# Mutating an antibody Fv against a moth pheromone-binding protein

The target was the pheromone-binding protein of Antheraea polyphemus: SPEIMKNLSNNFGKAMDQCKDELSLPDSVVADLYNFWKDDYVMTDRLAGCAINCLATKLDVVDPDGNLHHGNAKDFAMKHGADETMAQQLVDIIHGCEKSAPPNDDKCMKTIDVAMCFKKEIHKLNWVPNMDLVIGEVLAEV

The starting Fv, its heavy (HC) and light (LC) chains each numbered sequentially, was: VH: QVQLVQSGAEVKKPGASVKVSCKASGYSFNFYIMHWVRQAPGQGLEWMGYIYPKSGKTKYNEKFRGKATMTSDTSASTAYMELSSLRSDDTAVYYCARAYFFSIIIAYWGQGTTVTVSS VL: DIVMTQSPSTLSASVGDRVTITCKASQDISNFLAWYQQKPGKAPKLLISDADDLESGVPSRFSGSGSGTEFTLTISSLQPDDFATYFCQQNFKLPLTFGQGTKLEIK

Predicted structure:
Amino acid sequence: SPEIMKNLSNNFGKAMDQCKDELSLPDSVVADLYNFWKDDYVMTDRLAGCAINCLATKLDVVDPDGNLHHGNAKDFAMKHGADETMAQQLVDIIHGCEKSAPPNDDKCMKTIDVAMCFKKEIHKLNWVPNMDLVIGEVLAEV
Amino acid sequence: QVQLVQSGAEVKKPGASVKVSCKASGYSFNFYIMHWVRQAPGQGLEWMGYIYPKSGKTKYNEKFRGKATMTSDTSASTAYMELSSLRSDDTAVYYCARAYFFSIIIAYWGQGTTVTVSS
Amino acid sequence: DIVMTQSPSTLSASVGDRVTITCKASQDISNFLAWYQQKPGKAPKLLISDADDLESGVPSRFSGSGSGTEFTLTISSLQPDDFATYFCQQNFKLPLTFGQGTKLEIK
């Protein structure tokens, strides 16, 4: 619903602002996050991975090691509009991506690997968000 | 650090126009909504509209449609608001204000530009 | 347009007092309400978004509550820096609208 979409967008935006301040992230990270879903986009900037990890932490969907908190992630997805089946599929996809990612002590780089895997799986399902529609709903009082 | 620096105070006669600038720094200008808000002397705050620089999309409070024109220059990281056919009741402080990323919530404000319209 | 009505218009209080400012919306706006503080000659500053979410760097003596049509801003122990004008603002529906303001003055 429009109300749910606005809540999600607001929470994401506030978390992003906090993460930028706490990690002193450069402006370029915003473009990385905006372009994330584009077919030809590949995340190469470590700081973009740091941003995603920080966002996930602020939204309480990862544990202190940066691994997905399955219950919280499922609850988050359902709170923001996914039905139970879709929420479980999203959690399963992220979990599978965590298991298939190369071991890496660098949380930021591990986050990139997991995020790119997640993006690929979402593309296979044709679940890619239309960012222009999302922005339009937020901006146009949907 | 987010900064919004507005152009200086303006004194205008009725019938003239004025263009207020808002130079942004410390963030990726295109990806954030920029609002314009006015405050007449001793009065409250009044939302005038916004521009989303990435698409050029604007939304106006109907009260200001035809009075205000909001534009942006991406290469200069600058938003503009032009007021036409000025009247004495257009005397106010005009603020640019940036939203949070992916949000309409007004989070950061410029210092304000005083526009005085006197005969 | 959604009309936002604040009360009181002016509030006199002493350092250390607990103060409460009320904001009423002319229709249900869920939790899409922000509070701003403005000192003379300065731009407004965001204190609270989404009715009760305290902005980073804002002292914890500030809190917000409410949903639907009635909202409150509370300052638990007033400090000298808190004497200012406070505005509520809905961001549920365009046009965005502000309350008329509450001026908090030294008693």
């Amino acid at each position: 619903s429009p109300e749910i979409m606005k809540n999600l967008s607001n929470n994401f935006g506030k978390a992003m602002d906090q993460c930028k301040d706490e990690l002193s992230l450069p402006d370029s990270v915003v473009a990385d996050l905006y372009n994330f879903w584009k077919d030809d986009y590949v995340m190469t900037d470590r700081l973009a991975g740091c941003a995603i990890n920080c966002l996930a932490t602020k939204l309480d969907v990862v544990d202190p090691d940066g691994n997905l908190h399955h219950g919280n992630a499922k609850d988050f997805a359902m709170k923001h509009g996914a039905d139970e089946t879709m929420a479980q599929q999203l959690v399963d996809i992220i979990h599978g991506c965590e298991k298939s990612a190369p071991p890496n002590d660098d949380k930021c780089m591990k986050t990139i690997d997991v995020a790119m895997c997640f993006k690929k799986e979402i593309h296979k399902l044709n679940w890619v968000p239309n960012m222009d529609l999302v922005i339009g709903e937020v901006l146009a009082e949907v | 650090q987010v900064q919004l620096v507005q152009s200086g105070a303006e004194v205008k006669k009725p019938g003239a126009s004025v263009k207020v600038s808002c130079k942004a720094s410390g963030y990726s200008f295109n990806f954030y909504i920029m609002h314009w808000v006015r405050q007449a002397p001793g009065q409250g705050l009044e939302w005038m509209g916004y521009i989303y620089p990435k698409s050029g999309k604007t939304k106006y409070n109907e009260k200001f449609r035809g009075k205000a024109t909001m534009t942006s220059d991406t290469s200069a990281s600058t938003a503009y608001m032009e007021l036409s056919s000025l009247r004495s009741d257009d005397t106010a402080v005009y603020y640019c204000a940036r939203a949070y990323f992916f949000s309409i919530i007004i989070a950061y404000w410029g210092q304000g530009t005083t526009v005085t319209v006197s005969s | 347009d959604i009309v936002m009505t604040q009360s009181p218009s002016t509030l006199s209080a002493s350092v250390g007092d607990r103060v409460t400012i009320t904001c009423k919306a002319s229709q249900d706006i869920s939790n899409f309400l922000a509070w701003y503080q403005q000192k003379p000659g300065k731009a407004p500053k965001l204190l609270i978004s989404d009715a009760d979410d305290l902005e980073s760097g804002v002292p914890s003596r500030f809190s917000g509550s409410g949903s639907g049509t009635e909202f409150t801003l509370t300052i638990s122990s007033l400090q000298p820096d808190d004497f200012a004008t406070y505005f509520c603002q809905q961001n549920f529906k365009l046009p965005l609208t502000f309350g008329q303001g509450t001026k908090l003055e030294i008693k």

All structures and changes in binding described here came from computation, not from experiment.

## HC Y108R and LC D50S

The first candidate, HC Y108R with LC D50S, was predicted to leave binding about unchanged, so the starting design remained the reference. The arginine in CDR-H3 replaced a hydrogen bond to target D17 with salt bridges to target D17 and D21. In CDR-L2, serine gave up a hydrogen bond to target N10 and reduced a salt bridge with target K14 to a hydrogen bond. Gain and loss may have cancelled.

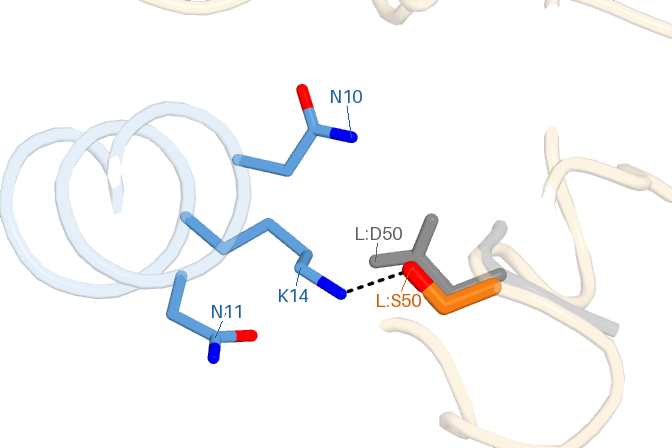
LC D50S beside target N10, N11 and K14, with the old side chain gray, the new one orange and target residues blue. Here and below, any dashes link polar atoms that lie close in one sampled model; the description keeps to bonds found in a majority of the models.

## HC F101T/F102G and LC F32R

Combining HC F101T/F102G with LC F32R was predicted to be severely damaging. The two CDR-H3 phenylalanines had covered hydrophobic target residues F12, V30, M131 and I135, whereas their replacements mainly offered hydrogen bonds to target D17 and S9. LC F32 had rested against target E3, K6 and N7, a helix the arginine only grazed. Polar contacts apparently could not repay so much lost nonpolar burial.

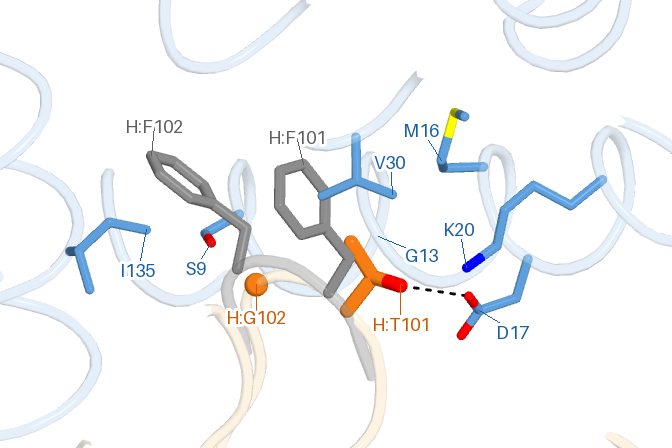
HC F101T/F102G among target S9, G13, D17, V30 and I135.

## HC F101W/F102L

HC F101W/F102L was predicted to be tolerated, without a gain, and was not kept. Tryptophan left target F12 but held V30 and reached M16 and L33, while leucine retained target M131 and I135. These positions seemed able to accept other large hydrophobic side chains.

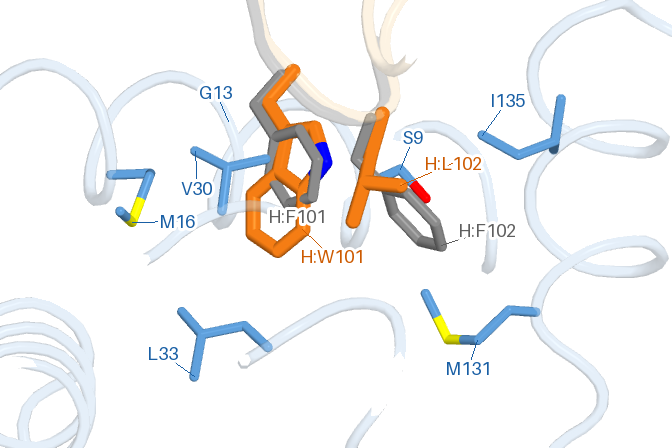
HC F101W/F102L with target M16, V30, L33, M131 and I135.

## HC Y52F/Y100F

Removing two hydroxyls through HC Y52F/Y100F came out level with the reference in the prediction. HC F52, in CDR-H2, stayed on target I135 and exchanged L139 for Y34. HC F100, in CDR-H3, lost target G13 but still lay along K14 and D17. Neither tyrosine had hydrogen-bonded to the target, which may explain why the rings alone sufficed.

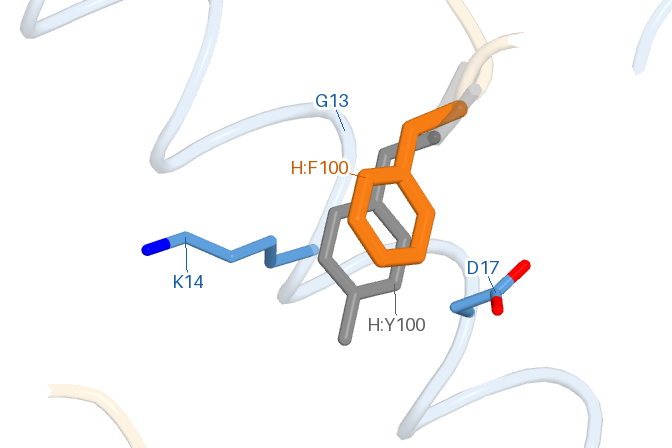
HC Y100F next to target G13, K14 and D17.

## HC Y52V/K57R and LC S30Y

With HC Y52V/K57R and LC S30Y, predicted affinity decreased. In CDR-H2, arginine gained a salt bridge to target E137, but valine kept only target I135, and HC I33 and Y50 also let go of target L139. The CDR-L1 tyrosine leaned on target E3 where serine had made a hydrogen bond. The losses probably outweighed the new charge pair.

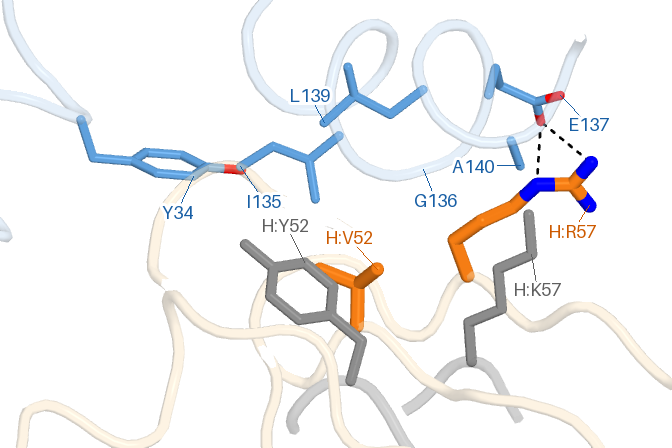
HC Y52V/K57R near target I135, G136, E137 and L139.

## HC Y32V/Y100T/I105D

HC Y32V/Y100T/I105D was computed to be unfavorable. HC Y32 had touched target V30, HC Y100 had covered target G13, K14 and D17, and HC I105 had sat against target N10. None of the smaller or more polar replacements held a consistent contact, and the Fv shifted on the target, suggesting that the original side chains together helped to seat it.

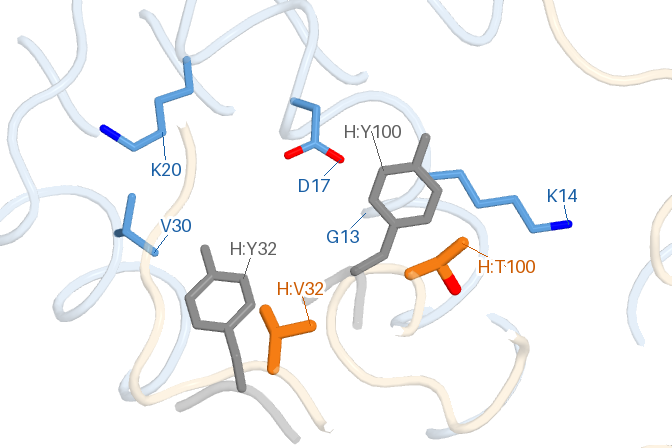
HC Y32V/Y100T with target G13, K14, D17, K20 and V30.

## HC S28A and LC F92Y

HC S28A with LC F92Y came out slightly ahead in the prediction and became the reference. In CDR-H1, alanine traded a hydrogen bond to the backbone of target D27 for close contact with target D27 and V30. In CDR-L3, where phenylalanine had only brushed target K6, tyrosine reached target V142. Either small gain in packing could have been responsible.

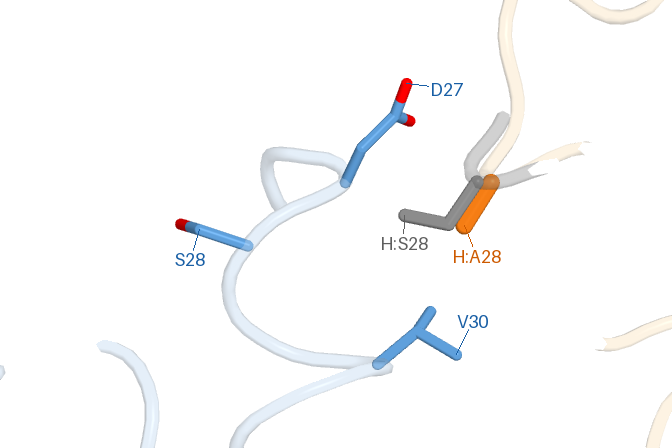
HC S28A beside target D27 and V30.

## HC A28N/Y32W and LC K93M

Adding HC A28N/Y32W and LC K93M was predicted to impair binding. The CDR-H1 tryptophan looked productive, hydrogen-bonding to target D17 and settling against K20 and V30. However, the asparagine lost target V30, and the CDR-L3 methionine lacked the lysine's contact with target E141. HC F101 and F102 also lost target V30 and F12, respectively, so the bulky indole may have unsettled CDR-H3.

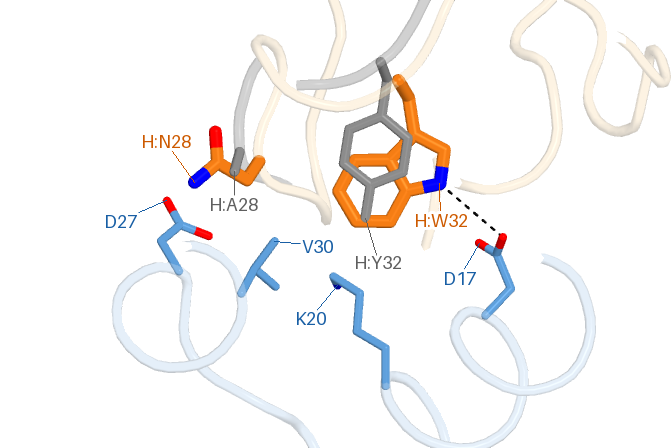
HC A28N/Y32W with target D17, K20, D27 and V30.

## HC Y100D and LC S49F

HC Y100D paired with LC S49F came out far behind in the prediction. The aspartate formed a salt bridge with target K14 but put a negative charge beside target D17, where a ring had lain. The framework phenylalanine pressed on target K14 in place of serine's hydrogen bond, and LC D50 and D53 both lost their salt bridges to that lysine. Repulsion and a disrupted polar network were both plausible causes.

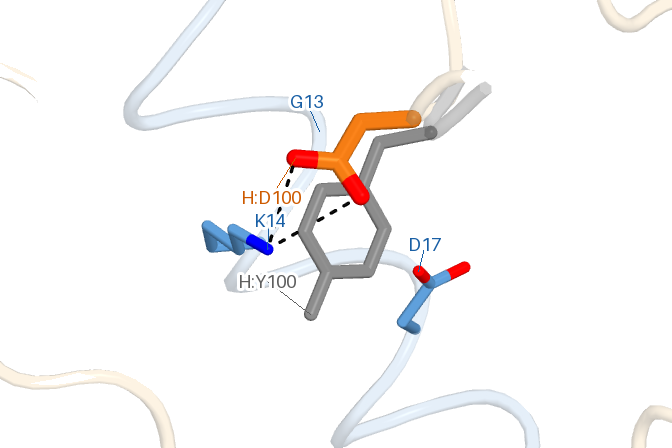
HC Y100D beside target G13, K14 and D17.

## HC F31Y/Y100F/F102L

HC F31Y/Y100F/F102L was predicted to improve binding and was carried forward. HC Y31 kept the CDR-H1 contacts with target V30, A31 and Y34, and HC F100 stayed on target K14 and D17. Leucine preserved contact with target F12, Y34, M131 and I135 while adding a backbone hydrogen bond to target S9. Next door, HC F101 gained target G13 and Y34, so the loop may have settled more snugly. HC Y100F and F102L had each appeared in neutral candidates, and no single mutation could be credited.

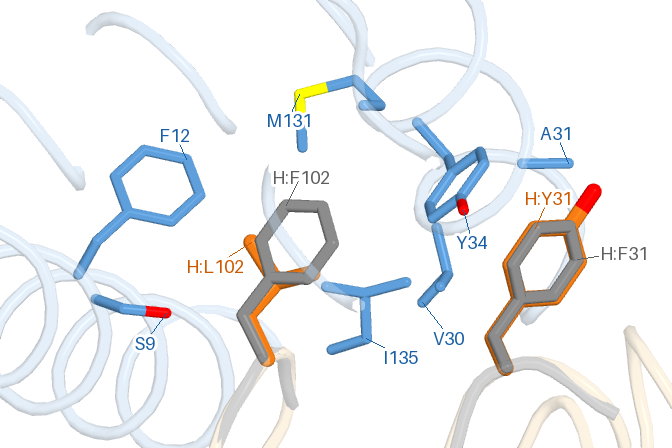
HC F31Y/F102L among target S9, F12, V30, Y34, M131 and I135.

## LC N31T/F32N/L94M

On introducing LC N31T/F32N/L94M, predicted affinity decreased sharply. Methionine picked up target A140, but neither new CDR-L1 residue held the target. LC N31 had scarcely done so anyway, whereas LC F32 had spanned target E3, K6 and N7. HC L102 also lost target S9 and F12. The missing ring was the likeliest cause, since the candidate carrying LC F32R had fared similarly.

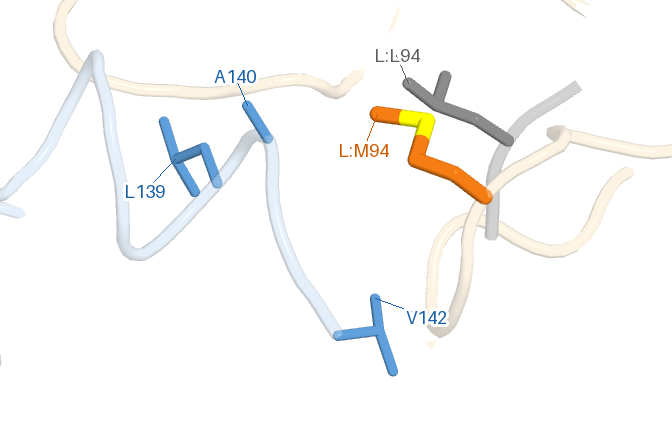
LC L94M near target L139, A140 and V142.

## HC I33W/K57I/F101K

HC I33W/K57I/F101K was computed to be strongly unfavorable. The complex could not be modelled reliably, so only the old contacts offered clues. HC F101 had nestled among target F12, G13, M16, V30 and Y34, presumably a costly place to bury a charge. Tryptophan may also have been too large where HC I33 met target L139. HC K57 had no stable contact to lose.

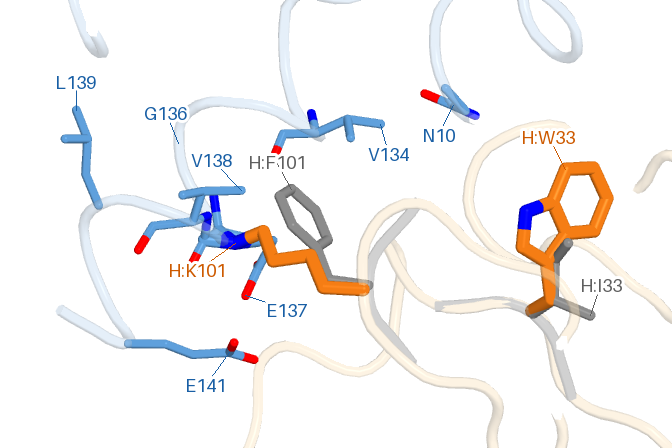
HC I33W/F101K, with the old binder superimposed on the new pose, near target N10, V134, E137 and L139.

## HC Y31F/I104L and LC Y92F

HC Y31F/I104L with LC Y92F made no appreciable difference to predicted affinity, and the reference stood. HC F31 met target V30, A31 and Y34 just as tyrosine had, HC L104 remained at the fringe of the interface, and LC F92 lay against target V142. Neither hydroxyl appeared essential in this setting.

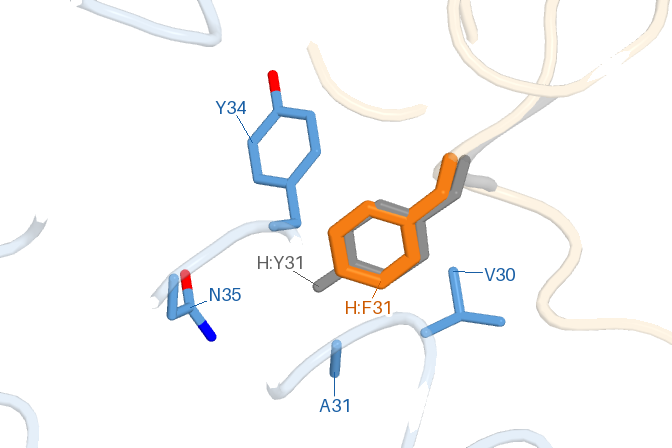
HC Y31F beside target V30, A31, Y34 and N35.

## HC F101A and LC N91D

The pairing of HC F101A with LC N91D was predicted to be damaging. Alanine kept target G13 and M16 and made a backbone hydrogen bond to D17, but no longer reached target F12, V30 or Y34. LC D91 preserved the backbone hydrogen bond to target K6. That pointed toward the lost ring, although the added charge could also have contributed.

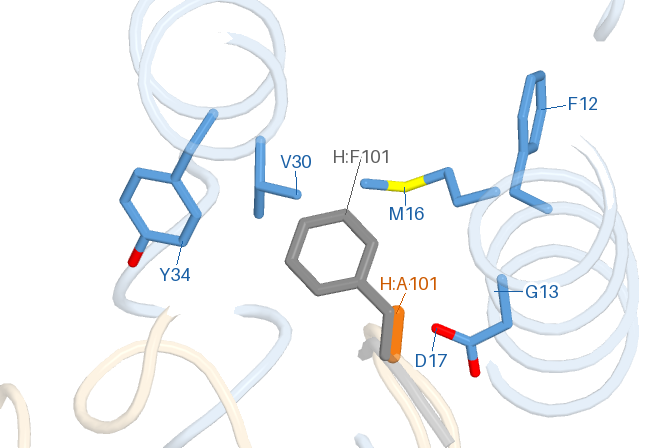
HC F101A among target F12, G13, M16, D17, V30 and Y34.

## HC F100W/F101L and LC D53E

HC F100W/F101L with LC D53E came out behind in the prediction. Tryptophan added target G13 to the existing contacts, and glutamate maintained the salt bridge to target K14. Leucine, however, retained only target V30 from the broad patch under HC F101. Hydrophobicity alone seemed insufficient there, though crowding by the adjacent tryptophan could not be excluded.

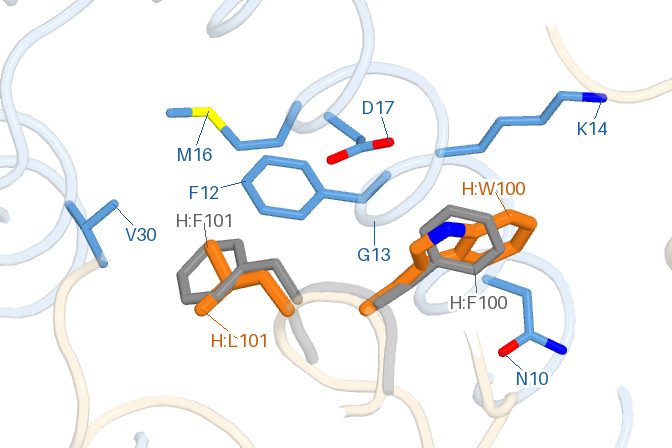
HC F100W/F101L with target F12, G13, K14, M16, D17 and V30.

## HC F101Y and LC S30N/D50Q

HC F101Y with LC S30N/D50Q was computed to be neutral and was not adopted. Tyrosine covered most of the phenylalanine's patch, missing target Y34, and LC N30 kept the hydrogen bond to target E3. Glutamine replaced the salt bridge to target K14 with hydrogen bonds to target N11 and K14. As with serine earlier, a neutral polar residue seemed adequate at LC position 50.

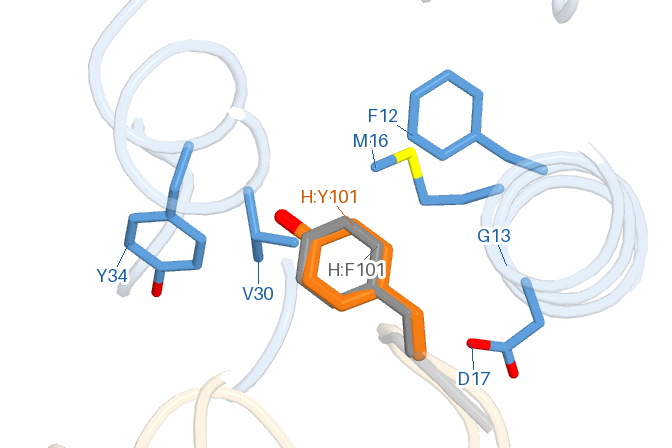
HC F101Y amid target F12, G13, M16, D17, V30 and Y34.

## HC Y52F/S103T/I104L

HC Y52F/S103T/I104L was predicted to be advantageous and became the reference. HC F52 added target Y34 to its contact with I135. Threonine rested against target N10 where serine had hydrogen-bonded, and leucine reached target L139 where isoleucine had merely skimmed target K6. Several modest packing gains may have added up. HC Y52F and I104L had each been part of neutral candidates, but in other backgrounds, so the threonine's share remained unresolved.

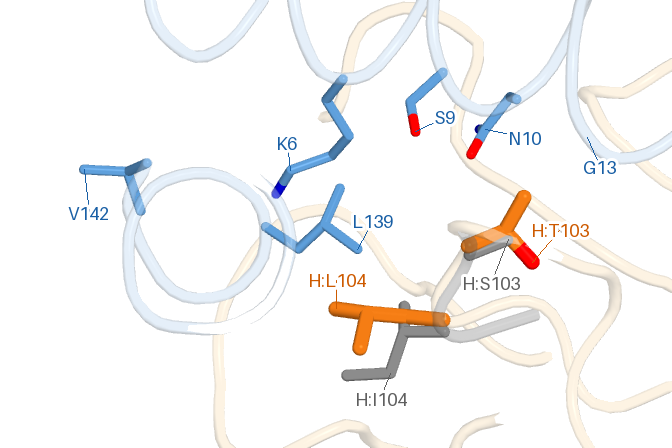
HC S103T/I104L near target K6, S9, N10 and L139.

## HC Y31F/F52Y/F100Y

Restoring three starting residues with HC Y31F/F52Y/F100Y was predicted to impair binding. HC F31 and Y100 kept the same target partners as their predecessors, while HC Y52 lost target Y34. Nearby, HC A28 lost a backbone hydrogen bond to target D27, but HC I33 and Y50 regained target L139. These mixed changes did not clearly explain the result.

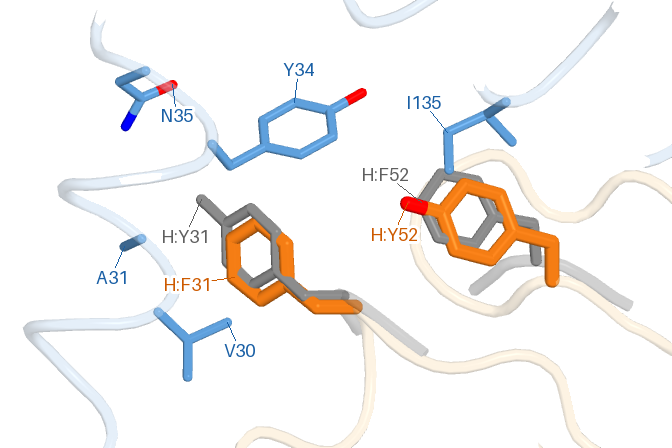
HC Y31F/F52Y with target V30, A31, Y34 and I135.

## The design carrying HC S28A/F31Y/Y52F/Y100F/F102L/S103T/I104L and LC F92Y

The best design was the reference established by HC Y52F/S103T/I104L. It came out far ahead of the starting Fv in the prediction, with a confidently modelled interface.

Its sequence was: VH: QVQLVQSGAEVKKPGASVKVSCKASGYAFNYYIMHWVRQAPGQGLEWMGYIFPKSGKTKYNEKFRGKATMTSDTSASTAYMELSSLRSDDTAVYYCARAFFLTLIIAYWGQGTTVTVSS VL: DIVMTQSPSTLSASVGDRVTITCKASQDISNFLAWYQQKPGKAPKLLISDADDLESGVPSRFSGSGSGTEFTLTISSLQPDDFATYFCQQNYKLPLTFGQGTKLEIK

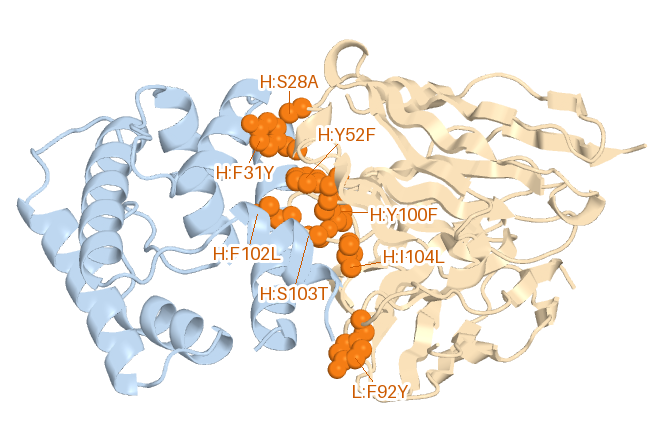
The whole final complex, with the target pale blue, the binder pale orange and side chains that differ from the start as orange spheres.

## What the predictions favored against this target

The predictions favored a largely hydrophobic CDR-H3 laid against the target's helices, although every candidate combined mutations, so preferences at single positions remained inferences. HC position 101 did best with an aromatic ring facing target M16 and V30. Phenylalanine, tyrosine and tryptophan were all accommodated, while candidates with small, aliphatic or charged replacements fell behind. HC position 102 suited leucine or phenylalanine against target M131 and I135, and HC position 100 suited phenylalanine or tyrosine across target K14 and D17.

Around that core, the favored designs kept rings at LC position 32, against the target's N-terminal helix, and at HC positions 31 and 52, near target Y34. Target K14 was best met by polar partners at LC positions 49, 50 and 53, though position 50 did not need a charge. The gains came from combinations of conservative changes, including HC A28, T103 and L104, that appeared to refine an existing fit.

The changes to avoid were stripping out the central rings, placing a charge in the hydrophobic patch, and setting an acid beside target D17. New salt bridges or hydrogen bonds did not rescue predicted binding in candidates that gave up that aromatic packing.